Biochemist: The target is small ribosomal subunit protein uS15 from Mesoplasma florum: MISKTRKAEIIKEFGGSEANTGLAEVQIALLTEDIANMTEHLKEHKKDVPTRRTLLKKVAQRRHLLDFLIKKDVNRYKEIIAKLGLRK

The starting binder is a nanobody, numbered sequentially along its chain: QVQLVESGGGLVQAGGSLRLSCAASGYTFSTLNYGWYRQAPGKERELVAGIFAFDGSTYYADSVKGRFTISRDNAKNTVYLQMNSLKPEDTAVYYCAAESVSDKGLDYWGQGTQVTVSS

Co-folded model of the target and the binder:
């Protein structure tokens, strides 16, 4: 789970204020943090099947939001993948 | 720089079988987690099966358990989805995706292959 402090930092950085939680960039950034945390968790808890399932689901959720951005505003897409290091 | 190409889709009668292939190139095949996803028209893409790099463990959605099997062949850099006892509700575009554990879960997707199951 992302700490309250870390979540607020992400919302402010990607949404422009701590209150701006609905923006696609914020959701993508939070998913990326979740994915990173679950990846580290799974290195020590290799038999945690529910977390493995959730990891793959969140990867697909993030891709869905990224595809949404491509259709709506390709520049927003380019900026968020560069900020998060998600370039292919 | 991982490229994924799905193949093996087609039209099949209910009760039949298909084997989907996902050929991977351009990256170390054995270090990635793989998933098969499907998307029917007007529906969200759903995770169907997964296979995990560090121990080879698998995951299956409840809707396909006992009918579908995910596997991989490291010599051929290919992930498979064996689909048995197919039903009309299995009709969808099937996507292979790879996820890099070491690169913030950086994801790679194929273009999809159509599976159509007729009654």
């Amino acid at each position: 789970m992302i700490s309250k402090t870390r979540k607020a930092e992400i919302i402010k950085e990607f949404g422009g204020s701590e209150a701006n939680t609905g923006l696609a960039e914020v959701q993508i950034a939070l998913l990326t943090e979740d994915i990173a945390n679950m990846t580290e968790h799974l290195k020590e808890h290799k038999k945690d099947v529910p977390t493995r399932r959730t990891l793959l689901k969140k990867v697909a959720q993030r891709r869905h939001l990224l595809d949404f951005l491509i259709k709506k505003d390709v520049n927003r897409y380019k900026e968020i993948i560069a900020k998060l290091g998600l370039r292919k | 720089q991982v490229q994924l190409v799905e193949s093996g889709g087609g039209l099949v009668q209910a009760g039949g079988s298909l084997r989907l292939s996902c050929a991977a190139s351009g990256y170390t095949f054995s270090t990635l987690n793989y998933g098969w996803y499907r998307q029917a028209p007007g529906k969200e893409r759903e995770l169907v099966a997964g296979i995990f790099a560090f121990d080879g463990s698998t995951y299956y959605a409840d809707s396909v358990k006992g009918r579908f099997t995910i596997s991989r062949d490291n010599a051929k850099n290919t992930v498979y989805l064996q689909m048995n006892s197919l039903k009309p509700e299995d009709t969808a575009v099937y996507y292979c995706a790879a996820e890099s554990v070491s690169d913030k879960g950086l994801d790679y997707w194929g273009q999809g292959t159509q599976v159509t199951v007729s009654s």

Structural biologist: Every structure and binding outcome here is predicted from models of the complex, not measured.

Biochemist: The first variant is N33L+L106Y. In the binder, N33 of CDR1 grazes target L55, and L106 of CDR3 rests against target L86 and R87. Does it bind better or worse than our reference, the starting design?

Structural biologist: Far worse, by prediction. The model finds no reliable binding position, so there are no new contacts to read. Tyrosine may be too bulky there, but either change could be responsible.

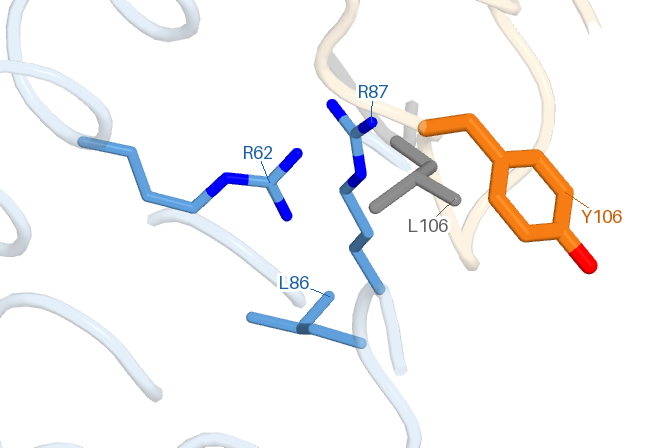
L106Y near target R62, L86 and R87, with the old side chain gray, the new one orange and target residues blue. In every panel, a dashed line is a polar contact in that particular model; the text follows the consensus of the predictions, so the two can differ.

Biochemist: How does N33L alone, replacing that light touch on target L55, compare in affinity?

Structural biologist: It is predicted to fall far short, again without a settled pose. N33L is therefore enough to do the damage, leaving L106Y unjudged. Asparagine's slight contact doesn't explain this; perhaps it supports the binder's own loops.

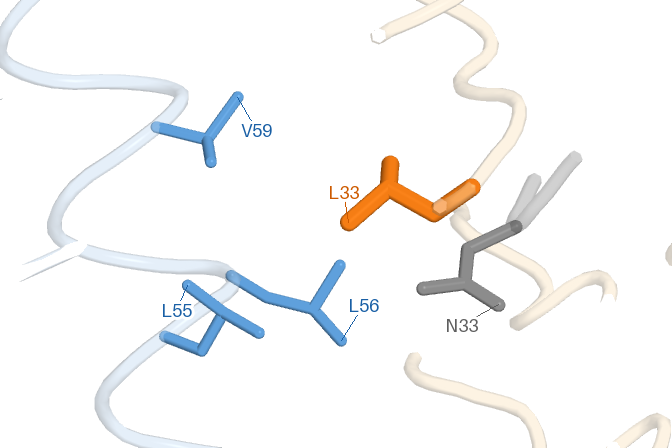
N33L beside target L55, L56 and V59.

Biochemist: In CDR2, G50 brushes target L56 and S57 hydrogen-bonds to target R52. Does G50P+S57M weaken binding?

Structural biologist: Yes, greatly, in the prediction, and the docking becomes uncertain. Proline restricts the backbone and methionine lacks serine's hydroxyl, so both are suspects.

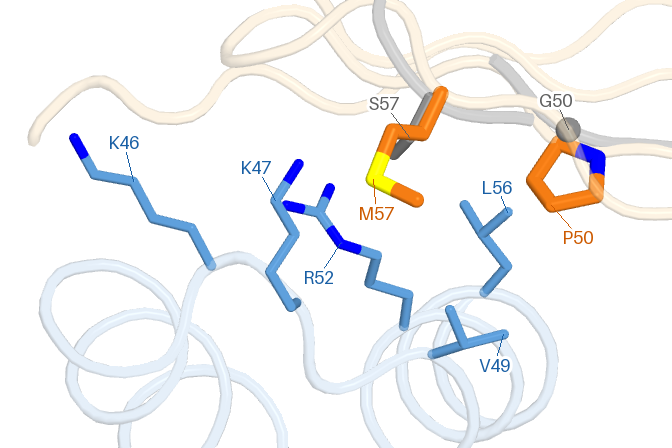
G50P+S57M laid onto the earlier pose, near target V49, R52 and L56.

Biochemist: Binder D55 forms a salt bridge with target R52, while L106 lies against target L86 and R87. Does D55N+L106P hold the target more firmly?

Structural biologist: No, much less firmly, the model suggests, and it yields no trustworthy complex. Asparagine removes a charge and proline could distort CDR3, but this pair cannot tell us which matters.

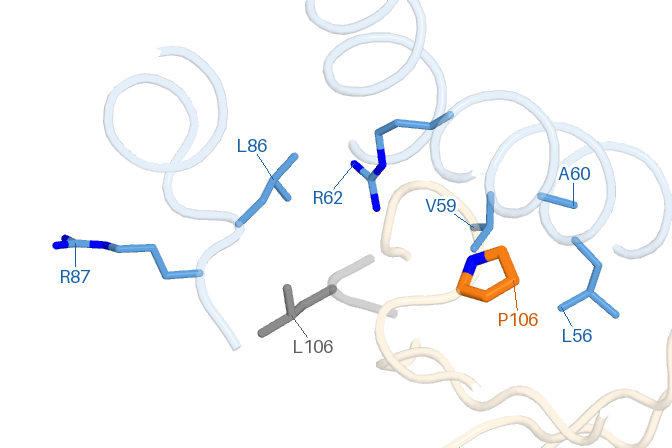
L106P laid onto the earlier pose, near target R62, L86 and R87.

Biochemist: Predict the consequence of F52E+L106V. The binder's F52, in CDR2, leans on target R52 and L56, and L106 on target L86 and R87.

Structural biologist: Probably much weaker engagement, with no convincing pose. Both changes remove hydrophobic surface, and glutamate would put a charge beside the target's leucine. Their shares are unknown.

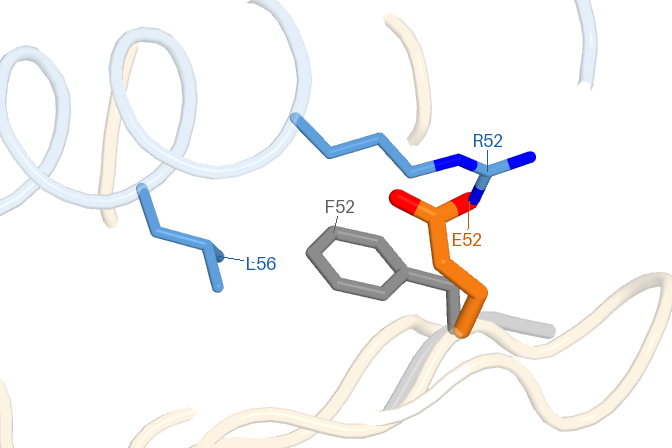
F52E laid onto the earlier pose, beside target R52 and L56.

Biochemist: What is expected of F52D+F54D? Besides F52's contacts with target R52 and L56, the binder's F54 touches target K46 and R52.

Structural biologist: Probably greatly diminished binding, and the binder cannot be placed with confidence. Acids might seem suited to lysine and arginine, but those residues also have long hydrocarbon stems, which the rings may cover better.

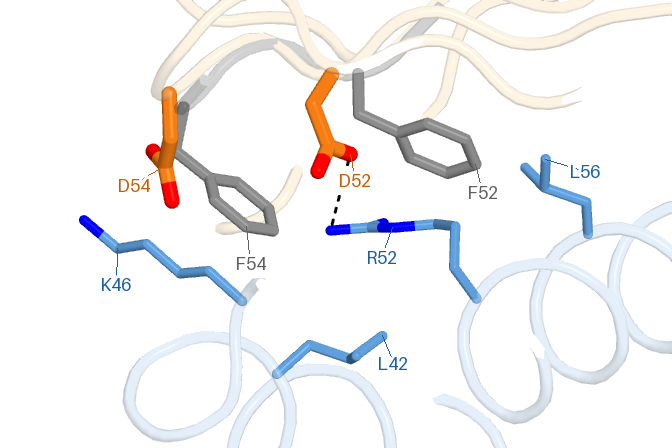
F52D+F54D near target L42, K46, R52 and L56.

Biochemist: E99, in CDR3, sits against target V59. Does E99F leave binding better or worse?

Structural biologist: Far better, by prediction, and this variant becomes the reference. The ring reaches target L55 and L56 as well as V59. The likely gain is from replacing a charge with a hydrophobic side chain on a nonpolar stretch of helix. Elsewhere, binder Q1 gains contact with target K88, including a hydrogen bond to its backbone, and binder Y59 meets target V49, while F54 leaves target R52.

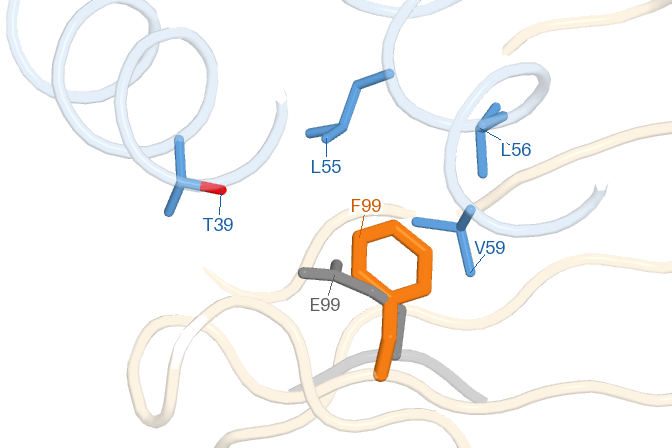
E99F beside target L55, L56 and V59.

Biochemist: Binder G50 only skims target L56. How does G50S compare with the new reference?

Structural biologist: Its predicted affinity falls far short. Serine still just skims L56, but binder Y59 loses its contact with target V49 and its hydrogen bond to target R53, and Q1 loses its bond to target K88. I infer that even a small side chain here disturbs how the binder sits, which would also fit the variant containing G50P.

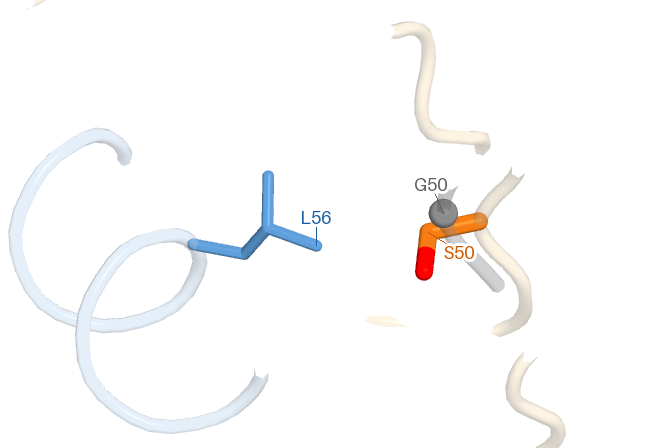
G50S beside target L56.

Biochemist: In the reference, binder F54 touches target K43 and D55 pairs with target R52. Does F54Y+D55N make a weaker binder?

Structural biologist: No, a stronger one in the model, and both changes join E99F in the reference. Y54 and N55 each lie against target K46, and the framework's Y37 adds packing with target L56. The salt bridge is gone, so it appears dispensable here, though neither change can claim the gain alone.

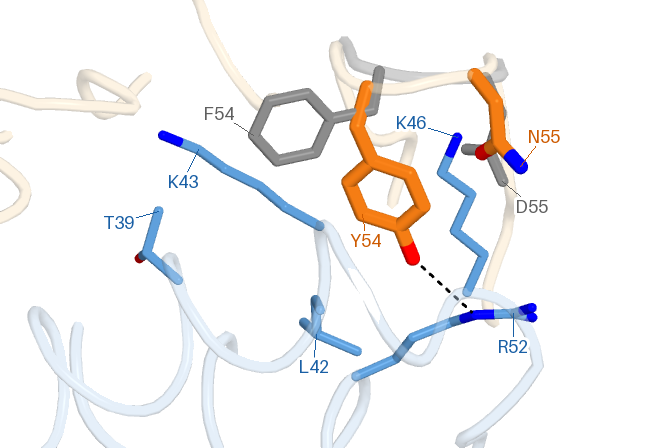
F54Y+D55N near target K43, K46 and R52.

Biochemist: Binder F52 still covers target R52 and L56. Does F52E, without L106V this time, grip the target more firmly?

Structural biologist: No, the predicted grip is much looser. Glutamate keeps touching R52 and forms a salt bridge with it, but gives up L56. The binder's Y37, L47 and Y54 also lose packing with target L56, R53 and K46, respectively. A charge pair apparently cannot replace a ring that helps seat its neighbours.

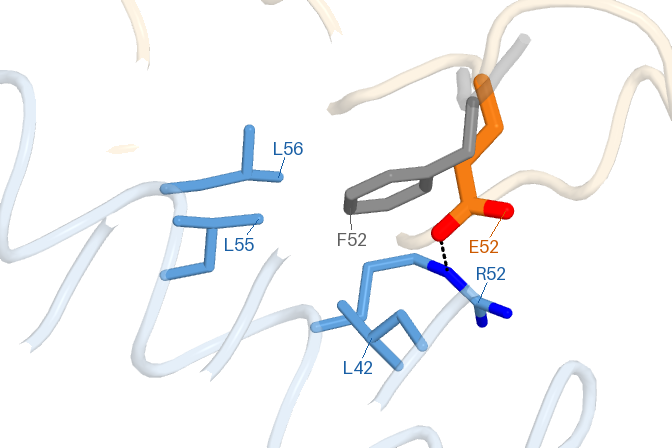
F52E near target R52, L55 and L56.

Biochemist: Binder Y54 rests on target K46. What does Y54L do to engagement?

Structural biologist: Probably little or nothing, so the reference keeps tyrosine. Leucine settles against target K43 instead. This position seems not to need a ring, perhaps because either side chain can lie along a lysine's stem.

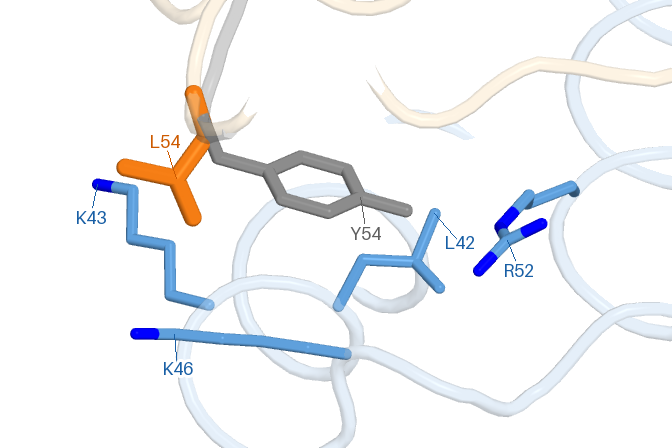
Y54L near target K43, K46 and R52.

Biochemist: D107, in CDR3, forms salt bridges with target R62 and R63, touches target V59, and hydrogen-bonds through its backbone to target K88. What is the expected outcome of D107A?

Structural biologist: Probably much diminished binding. Alanine only grazes target V59, R62 and R87. Binder W109 gains contact with target V59, but L47 loses target R53 and K57, and S57 loses target R52. Unlike the former D55, this acid looks essential, plausibly because it holds neighbouring arginines together against the binder.

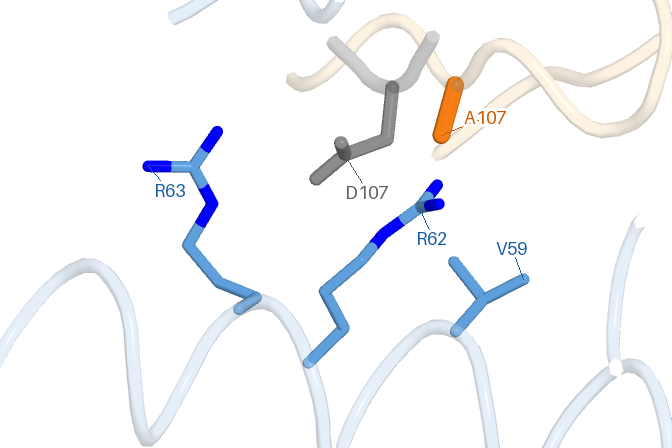
D107A beside target V59, R62 and R63.

Biochemist: Binder F99 spans target L55, L56 and V59. With the CDR2 changes in place, is the reversion F99E better or worse?

Structural biologist: Far worse, according to the model, which no longer settles on a pose. That reinforces the inference that a charge is poorly suited to this hydrophobic patch.

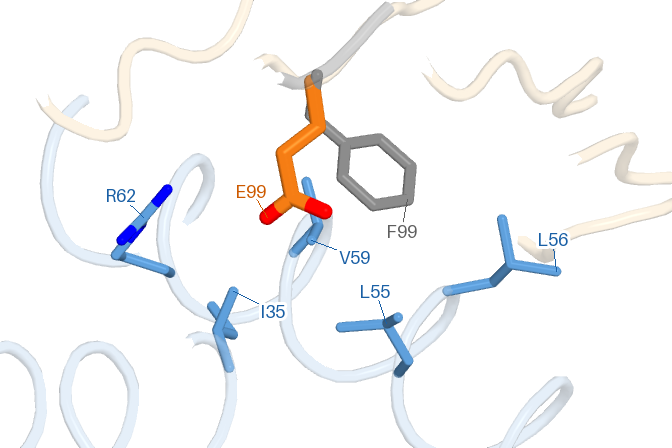
F99E laid onto the earlier pose, near target L55, L56 and V59.

Biochemist: How does F52Q compare, putting a neutral polar group where the binder's ring meets target R52 and L56?

Structural biologist: It falls well short of the reference in predicted affinity. Glutamine hydrogen-bonds to R52 but misses L56, and binder Y37, L47 and Y54 lose the same contacts as with glutamate. So the trouble probably lies in losing the ring, beyond any cost of adding a charge.

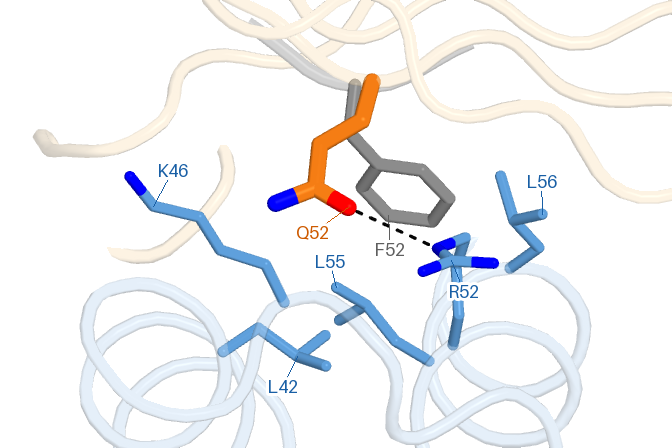
F52Q near target R52, L55 and L56.

Biochemist: Does F99I, replacing the ring on target L55, L56 and V59, weaken binding?

Structural biologist: No, predicted binding is about unchanged, and F99 stays. Of those residues, isoleucine touches only V59. Binder V101 picks up target T39 and K43, and K104 picks up target A36, while L47, Y54 and Y59 each lose a contact. Since glutamate also touched V59, being nonpolar seems to matter more here than reaching the whole patch.

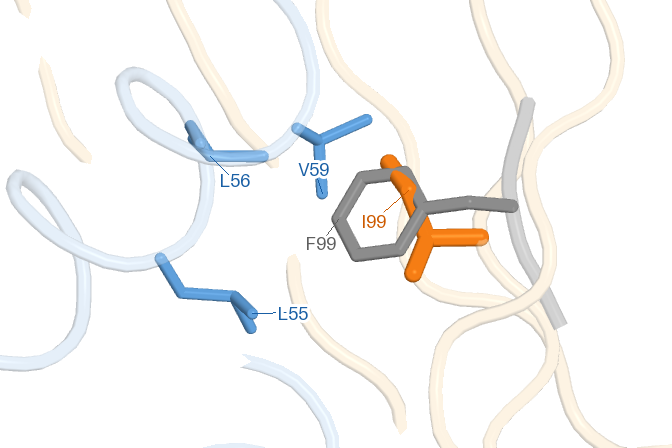
F99I beside target L55, L56 and V59.

Biochemist: Y59, in CDR2, lies across target V49, R53 and L56. Does Y59F hold the target more firmly?

Structural biologist: No, far less firmly, by prediction. Phenylalanine keeps the same partners, and the only loss is binder Y37's packing with target L56. The hydroxyl seems to matter, and it bonded to target R53 in earlier designs, but the present contacts don't explain so large a drop.

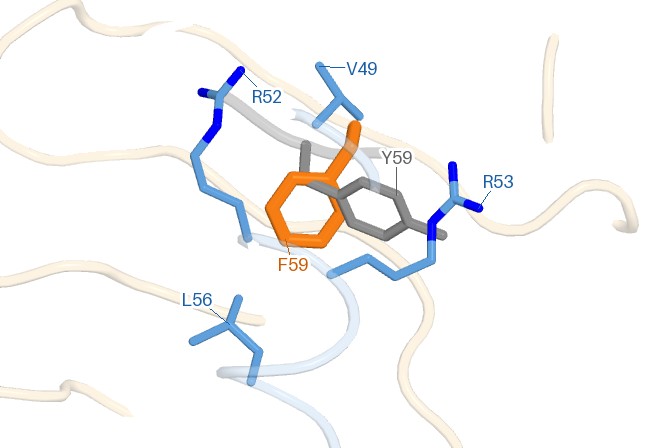
Y59F near target V49, R53 and L56.

Biochemist: Predict the consequence of F52L+D103V. Binder F52 contacts target R52 and L56, and D103, in CDR3, hardly reaches target L86.

Structural biologist: Probably much weaker engagement. Leucine keeps R52 but misses L56, and valine meets target A36. Binder D107 and Y108 gain hydrogen bonds to target R63 and K88, respectively, while K104 loses its hold on target T32, R62 and L84. Losing L56 echoes the other replacements of F52, but the rearranged CDR3 could equally be responsible.

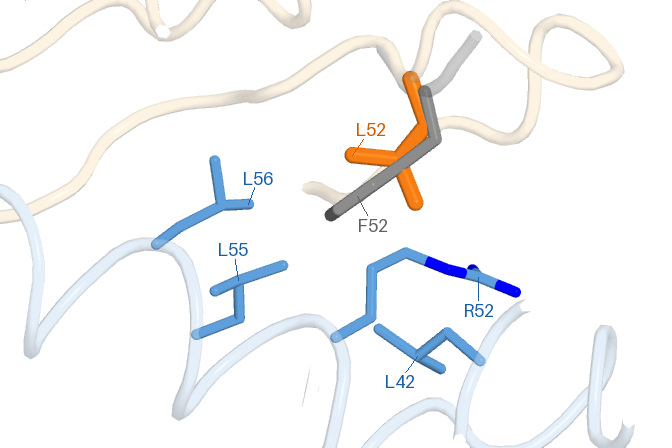
F52L near target R52, L55 and L56.

Biochemist: What is expected of D107G+Y108F? Binder D107 bridges target R62 and R63 and contacts target V59 and K88; Y108 also rests on that lysine.

Structural biologist: Probably sharply diminished binding, with no dependable pose. Removing the acid could suffice, judging by D107A, and glycine may also loosen the loop. Y108F cannot be judged separately.

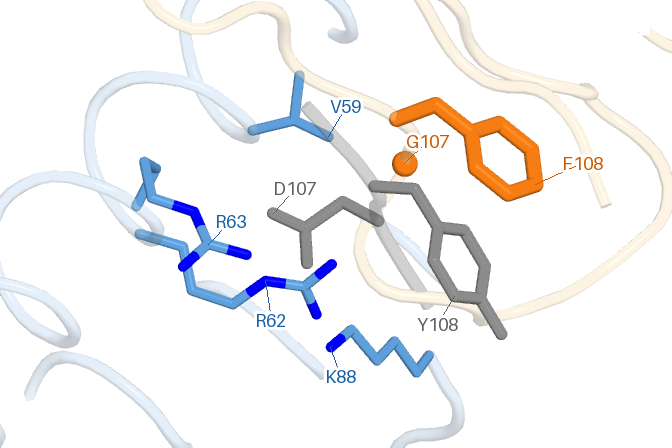
D107G+Y108F near target V59, R62, R63 and K88.

Biochemist: In CDR2, Y54 touches target K46 and the backbone of T58 hydrogen-bonds to target R52. Is Y54F+T58P better or worse?

Structural biologist: Worse, the model predicts. Phenylalanine keeps K46, but proline loses the hydrogen bond and only brushes R52. Binder S57 also leaves that arginine, while D107 adds packing with target R63. Since position 54 tolerates leucine, I suspect proline's constraint on the backbone, though the changes aren't separated.

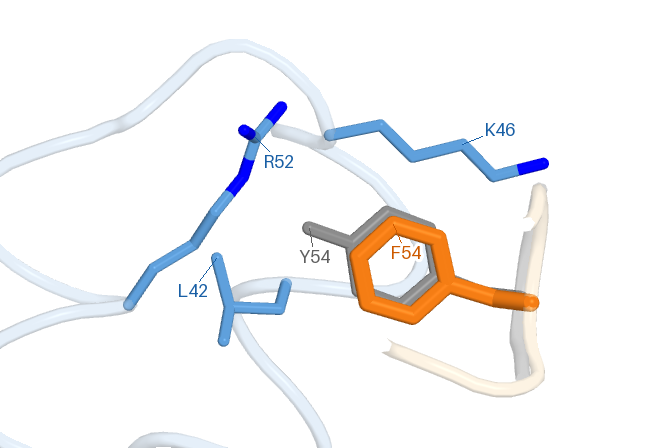
Y54F near target L42, K46 and R52.

Biochemist: Which design comes out best overall?

Structural biologist: The one carrying F54Y+D55N+E99F. It is predicted to bind far better than the start, with a confidently modelled interface.

Its sequence is: QVQLVESGGGLVQAGGSLRLSCAASGYTFSTLNYGWYRQAPGKERELVAGIFAYNGSTYYADSVKGRFTISRDNAKNTVYLQMNSLKPEDTAVYYCAAFSVSDKGLDYWGQGTQVTVSS

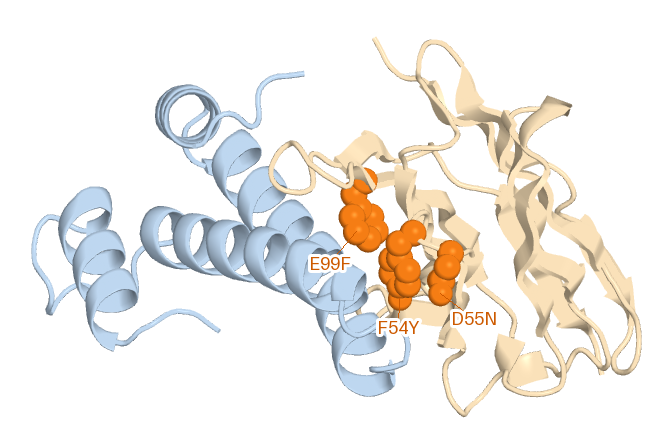
The whole final complex, with the target pale blue, the binder pale orange and side chains that differ from the start as orange spheres.

Biochemist: What does this target want from a binder?

Structural biologist: The predictions favor hydrophobic cover for the helix bearing target L55, L56 and V59, with an acid for the arginines beyond it. On the binder, that means phenylalanine or isoleucine at 99, phenylalanine at 52, tyrosine at 59 and aspartate at 107, facing target R62 and R63. Position 54 accepts tyrosine or leucine near the target's lysines, and 55 can be a neutral asparagine.

Framework residues Y37, L47 and W109 also lie along that helix, and CDR3 residues 104 to 108 hold target R62 and the target's C-terminal tail. These are contacts in the model; none is changed alone apart from D107.

The predictions argue against glutamate at 99, polar replacements at 52, removing the acid at 107 or the hydroxyl at 59, and enlarging G50 or putting leucine at 33, however slight their contacts look. Prolines appear only in paired changes, each predicted to weaken binding. Although the target is rich in basic residues, the models don't reward acids everywhere: at 52, a new salt bridge fails to make up for the lost hydrophobic packing.